# Redesigning a nanobody against a bacterial acyl carrier protein homolog

The target is a bacterial acyl carrier protein homolog: MRELTSEIKKEIRDIVYDFFSEECEVDINELNDNTSVVDDLDGDSLMLIELVDILKKKYSLNIQLQSIGKYLLKNPAETLEKVVQTTYLLYEYENDITNVGEK

The starting binder is a nanobody: EVQLVESGGGVVQPGGSLRLSCAASGFLLSDSFLYWYRQAAGIERELIASIFIWDATIYVDSVKGRFTISRDNSENTMYLQMNSLRAEDTGLYYCAAAVLIGDTVEDYWGQGTLVTVSS

Predicted starting complex, target first:
Amino acid sequence: MRELTSEIKKEIRDIVYDFFSEECEVDINELNDNTSVVDDLDGDSLMLIELVDILKKKYSLNIQLQSIGKYLLKNPAETLEKVVQTTYLLYEYENDITNVGEK
Amino acid sequence: EVQLVESGGGVVQPGGSLRLSCAASGFLLSDSFLYWYRQAAGIERELIASIFIWDATIYVDSVKGRFTISRDNSENTMYLQMNSLRAEDTGLYYCAAAVLIGDTVEDYWGQGTLVTVSS
């Protein structure tokens, strides 16, 4: 389990916003925490996987598709706020994220 | 009882096609994270295709363009269409689902169906 510092949170949040701004060709000033990935950005879950791959490379994380999928079944990441929170947990817990959604 | 049942495996020549089926009972595939694995002799089981969140389809590079995963919600059945088959595609093919039951995500697996690609 990795330490999720305020500095890392800021870096991850910036990465998430920059990613969706670039991939969806939307001005970053038009994005906010309530922006819907599907409804507002016409995005899909392949974008989430691409985002996770960026984070894996930057922070040398060990994350498998199955772990992401299991977490998202229980905790849908429909908005940018939820995407950011999910990426925080992926950084902190990696594949152990499957246990975070509670017991 | 929750159950996944594969069918459609068999012997096929290189370049041929085969369609695998995976029928589910006891839960809805529409509510599930769905995937196909394959296992060749002496090798660990590998993920090859998935229907992921929001119905995105995902493939590993070795099968992209040749295999197609799909789901028929009215029959509660998942499929794997395999085209342009090669000898290295030989193995046991497992369907699987991750399903939210109450507060817990459960994994369910089929028993496997054998695909042999041979001249």

All structures and outcomes here are computed predictions, not measurements.

## Round 1: S50M + I53V + A56G + I58L

In sequential numbering, binder S50 grazes target L65, I53 touches target S45 and L72, A56 meets target L46, and I58 lies against target L46, I49 and L65. With all four swapped, the design is likely a poorer binder than the running best, here the starting sequence. No reliable pose emerges to show which swap is responsible.

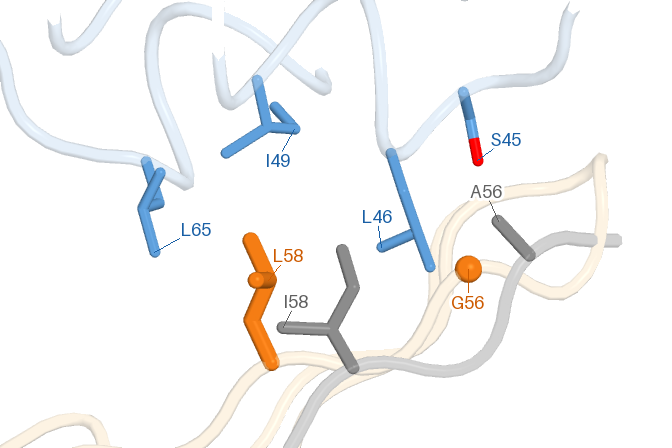
I58L and A56G near target S45, L46, I49 and L65, with old side chains gray, new ones orange and target residues blue. These views use one predicted model apiece and draw its polar contacts as dashes; a bond that most other predictions lack is treated as absent in the text.

## Round 2: S50I + W54N + L100A + D107W

Binder S50 grazes target L65, and W54 covers target V37, V38, D44, S45 and L48. Binder L100 touches target K74, while D107 forms a salt bridge with target K70. Predicted binding is far weaker, so the starting design stays. The variant has no dependable pose, though losing an aromatic surface and a charge pair could both be costly.

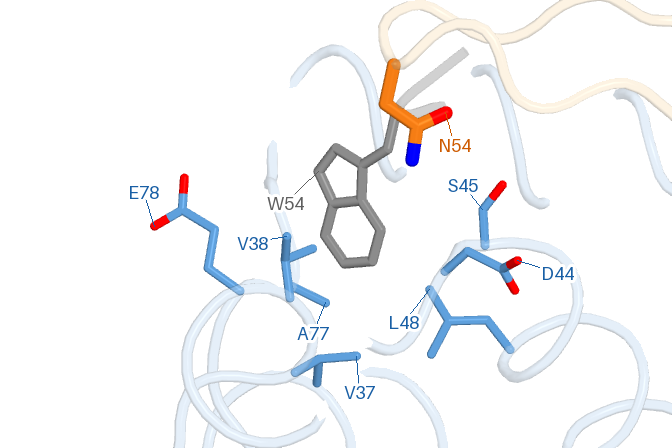
W54N laid onto the earlier design's pose, near target V37, V38, D44, S45 and L48.

## Round 3: F33N + I53Y + A98D + G102D

Binder F33 rests on target L65, Q66, G69 and L73. Binder I53 touches target L72 and S45, hydrogen-bonding to the latter through its own backbone. Binder A98 skims target K70 and L73, and G102 has no steady contact. The new sequence is predicted to bind more tightly and becomes the running best.

Binder N33 and Y53 now hydrogen-bond to the target backbone at G69 and L72, respectively. Binder D98 bonds to target Q66 and lies against K70, while D102 stays free. Polar groups finding partners along the target helix may explain the gain, but no single swap can take the credit.

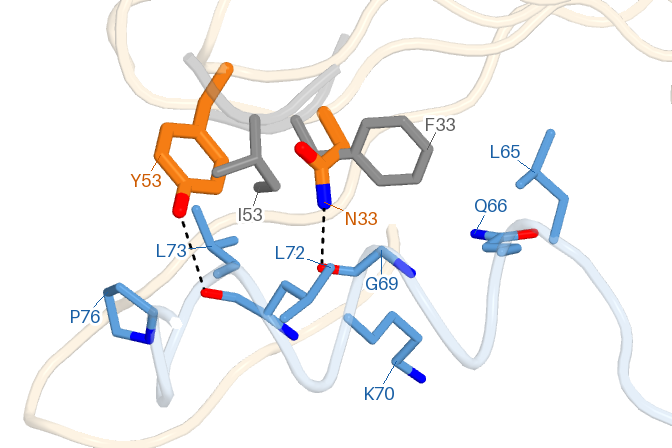
F33N and I53Y near target L65, Q66, G69, L72 and L73.

## Round 4: Y35K + F52L + T57S + I58R

In the binder, Y35 touches target Q66, F52 covers target L65 and G69, T57 brushes target L46, and I58 meets target L46, I49 and L65. Together these swaps are expected to worsen binding greatly, and they are dropped. No convincing pose results, but a hydrophobic patch is plausibly ill served by losing a ring and gaining a charged arginine.

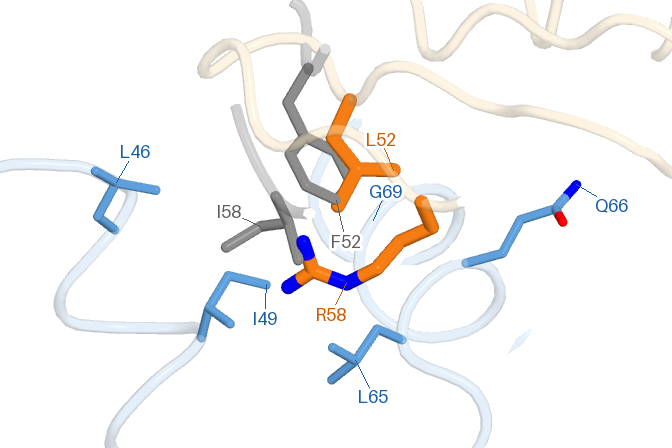
F52L and I58R near target L46, I49, L65 and G69.

## Round 5: W54Y

Binder W54 now touches target S45 and L72 and hydrogen-bonds to the S45 backbone. With tyrosine here, the design is likely on par with the running best, which keeps tryptophan. Binder Y54 only skims target S45, P76 and E78, but F52 gains contact with target I49 and I68, perhaps compensating.

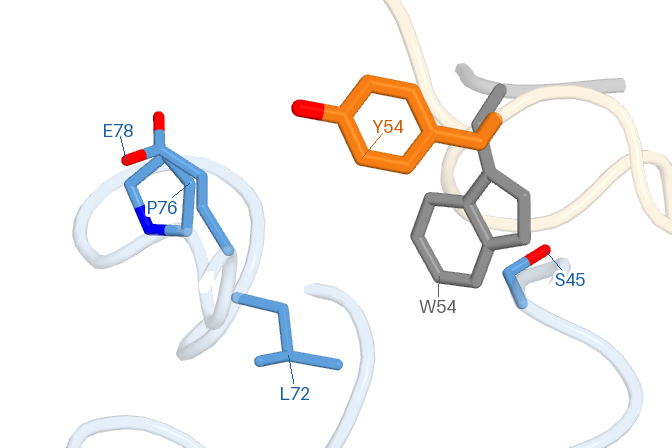
W54Y near target S45, L72, P76 and E78.

## Round 6: D98Y

Binder D98 hydrogen-bonds to target Q66 and sits against K70. With tyrosine, modelled binding is far weaker, so aspartate stays. There is no trustworthy pose to inspect, but a small acid probably suits the space beside the target lysine better than a large neutral ring.

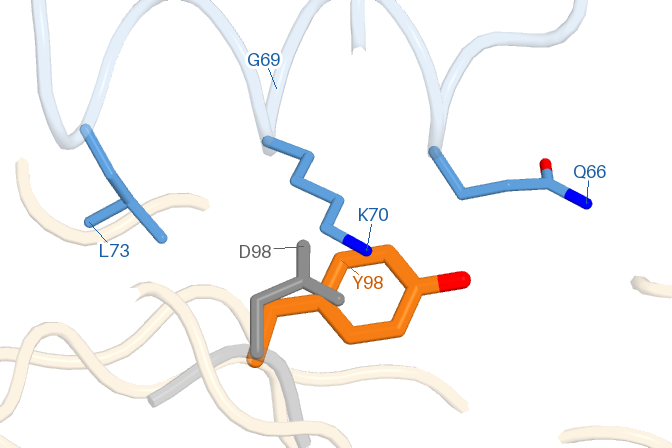
D98Y near target Q66, G69, K70 and L73.

## Round 7: W54D

Aspartate replaces binder W54, whose ring lies against target S45 and L72. This sequence is predicted to bind far more tightly and becomes the running best.

Binder D54 hydrogen-bonds to both the backbone and the side chain of target S45. Nearby, binder F52 gains contact with target I49, although Y53 loses its bond to target L72. Target S45 lies at the start of a helix, where exposed backbone NH groups often welcome a carboxylate, so the aspartate may act as a cap.

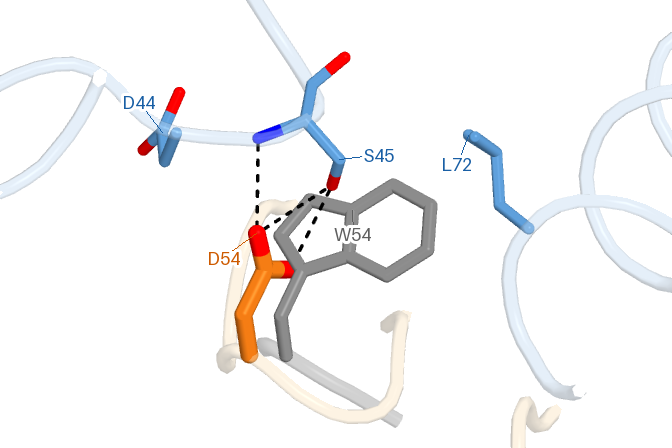
W54D near target D44, S45 and L72.

## Round 8: D31E

Binder D31 only grazes target L73. Lengthening it to glutamate is expected to leave binding about the same, and the swap is not kept. The new side chain hardly reaches that leucine either, suggesting a peripheral position.

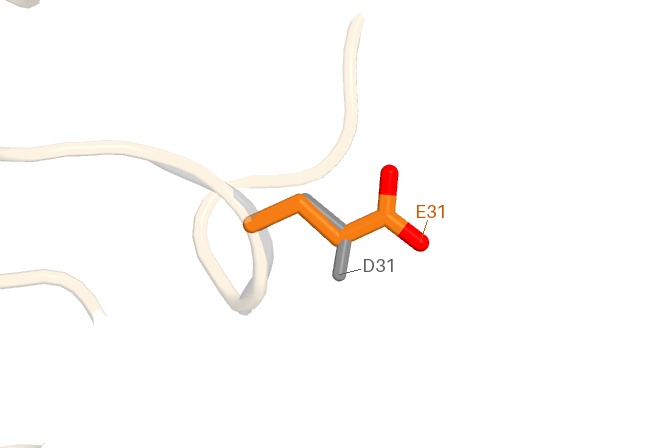
D31E, with no target residue close enough to draw.

## Round 9: Y53F

Binder Y53 rests on target L72 and L73. With phenylalanine, the design likely matches the running best, which retains tyrosine. The ring covers the same leucines, so the hydroxyl appears dispensable at this stage.

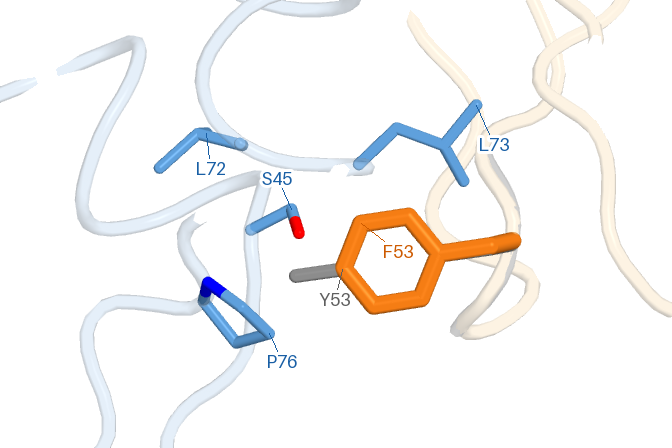
Y53F near target S45, L72, L73 and P76.

## Round 10: D31I

Binder D31, at the fringe of target L73, becomes a hydrophobic isoleucine. Predicted binding is roughly equivalent, and aspartate stays. Contact remains marginal, which probably explains why the charge matters so little.

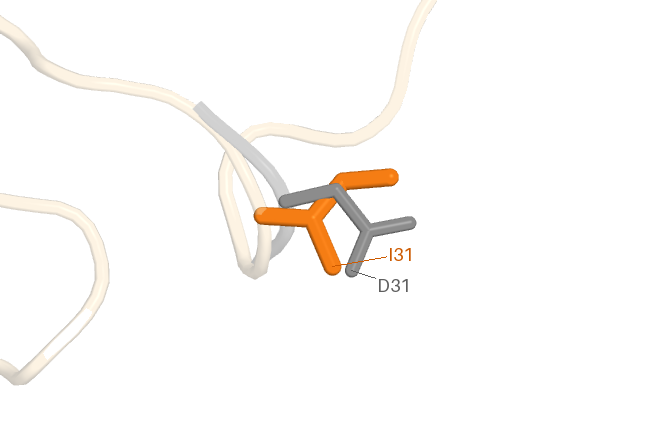
D31I, with no target residue near enough to show.

## Round 11: N33Y

Binder N33 hydrogen-bonds to the backbone of target G69. The tyrosine variant is predicted to bind far more loosely and is discarded. Its ring touches that glycine without bonding, and binder D98 loses its bond to target Q66. The added bulk seems to disturb the neighbouring contacts as well.

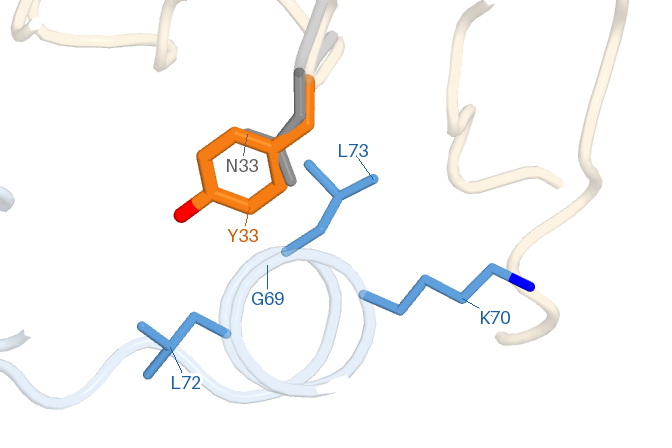
N33Y near target G69, K70, L72 and L73.

## Round 12: N33F + Y53I + D54Y + E106D

Binder N33 and D54 bond to target G69 and S45, respectively, Y53 covers target L72 and L73, and E106 has no steady contact. The combination is expected to worsen binding and is set aside.

Binder F33 covers target G69, L72 and L73, while I53 skims target S45 and Y54 leans on it. The lost hydrogen bonds may outweigh the new packing, though the swaps cannot be separated here.

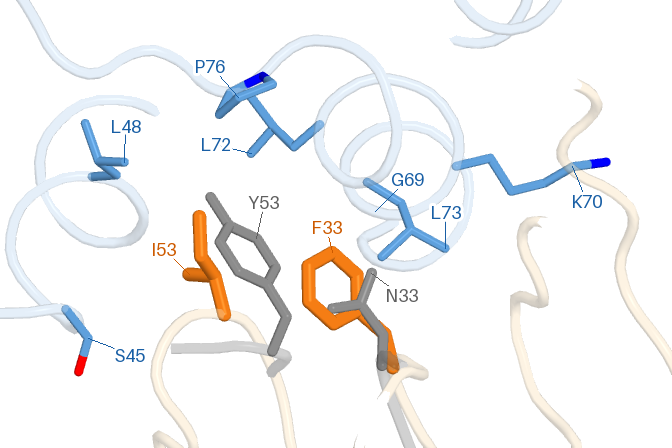
N33F and Y53I near target S45, G69, L72 and L73.

## Round 13: I58L

Binder I58 touches target I49 and L65. With leucine, the design is likely a poorer binder, so isoleucine stays. Binder L58 keeps target I49 but loses L65, and binder F52 slips off target G69. Since the two side chains are isomers, the placement of the branch probably matters.

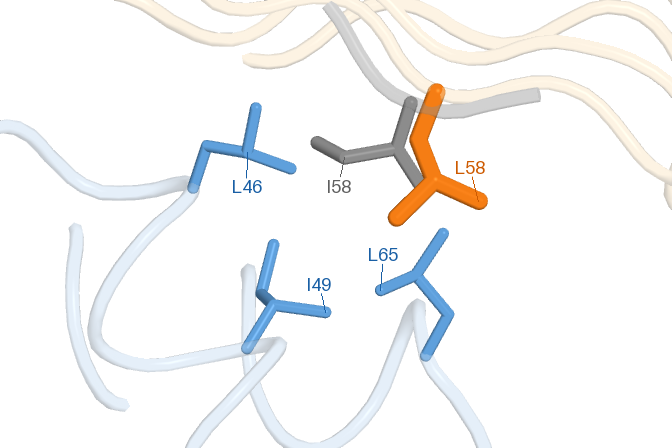
I58L near target L46, I49 and L65.

## Round 14: Y35L

Binder Y35 lies against target Q66. With leucine, computed binding is weaker, and the swap is dropped. Leucine touches the same glutamine, so the contacts do not explain the loss.

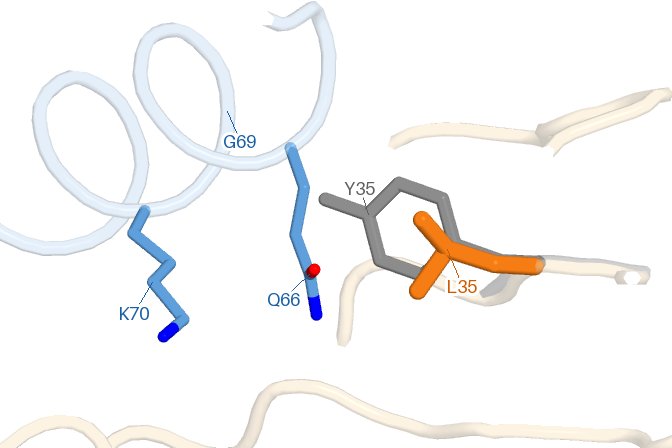
Y35L near target Q66, G69 and K70.

## Round 15: D54E

Binder D54 bonds to the backbone and side chain of target S45. The glutamate variant is predicted to bind far more loosely, so aspartate remains. Binder E54 only brushes the serine, and the hydrogen bonds vanish. The charge is unchanged, so the extra methylene probably carries the carboxylate out of position.

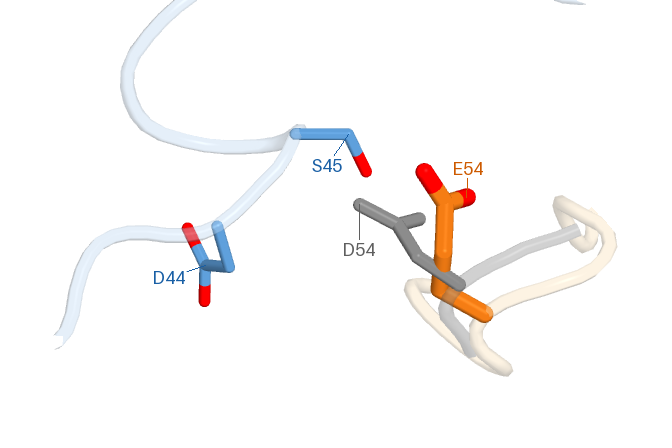
D54E near target D44 and S45.

## Round 16: N33W

Tryptophan replaces binder N33, the hydrogen-bond partner of the target G69 backbone. The swap is expected to worsen binding sharply and is rejected. The ring spreads over target I49, G69, L72 and L73, but the bond disappears, and binder F52, A56 and L100 each lose contact at points on the target. A large residue can apparently touch more while making the whole interface fit less well.

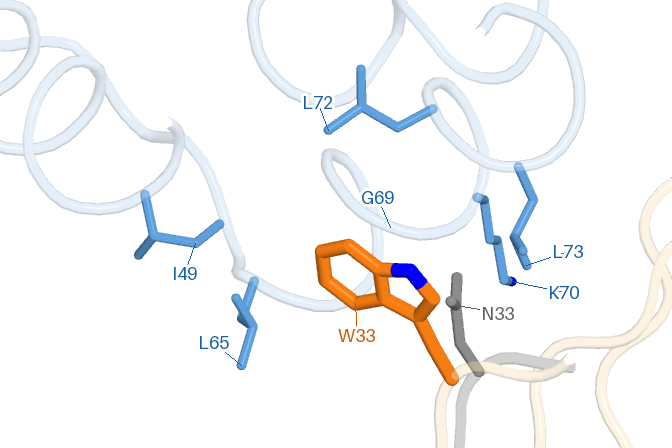
N33W near target I49, G69, L72 and L73.

## Round 17: T57L

Binder T57 just reaches target L46. With leucine, the design is likely a better binder and becomes the running best. Binder L57 still only grazes that residue, while N33 settles against target G69. The contacts do not clearly explain the gain, which may be indirect.

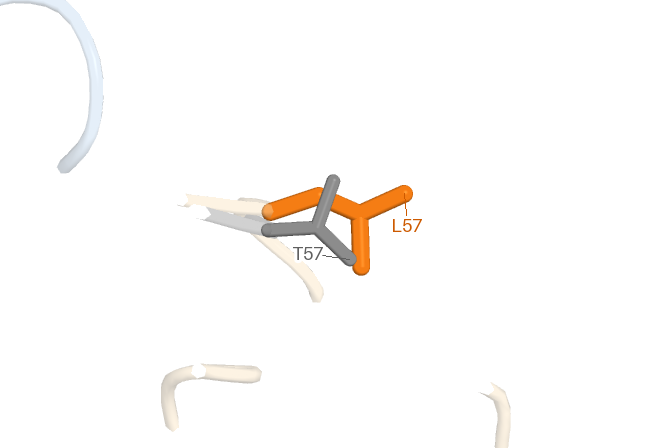
T57L, with no target residue close enough to draw.

## F33N + I53Y + W54D + T57L + A98D + G102D

The best design overall carries the swaps from rounds 3, 7 and 17 and is predicted to bind far better than the start.

Its sequence is: EVQLVESGGGVVQPGGSLRLSCAASGFLLSDSNLYWYRQAAGIERELIASIFYDDALIYVDSVKGRFTISRDNSENTMYLQMNSLRAEDTGLYYCAADVLIDDTVEDYWGQGTLVTVSS

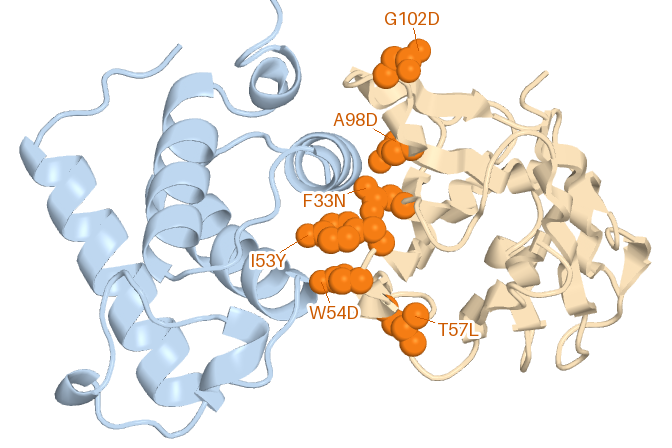
The final complex, with the target pale blue, the binder pale orange and the side chains that differ from the start as orange spheres.

The predictions favor a binder with short polar side chains at three positions: aspartate at 54 for target S45, asparagine at 33 for the target G69 backbone, and aspartate at 98 for target Q66 and K70. Around these, they favor isoleucine at 58 against target L65, tyrosine at 35 against target Q66, and leucine at 57. Either tyrosine or phenylalanine at binder position 53 covers target L72 and L73. Binder F52 on the hydrophobic patch and D107 paired with target K70 also belong to the modelled interface, though neither is tested alone.

Binder position 31 tolerates both swaps tried. The predictions argue against aromatic bulk at binder positions 33 and 98, and even against the conservative swaps D54E and I58L, where this target appears to need a particular length and shape as well as suitable chemistry.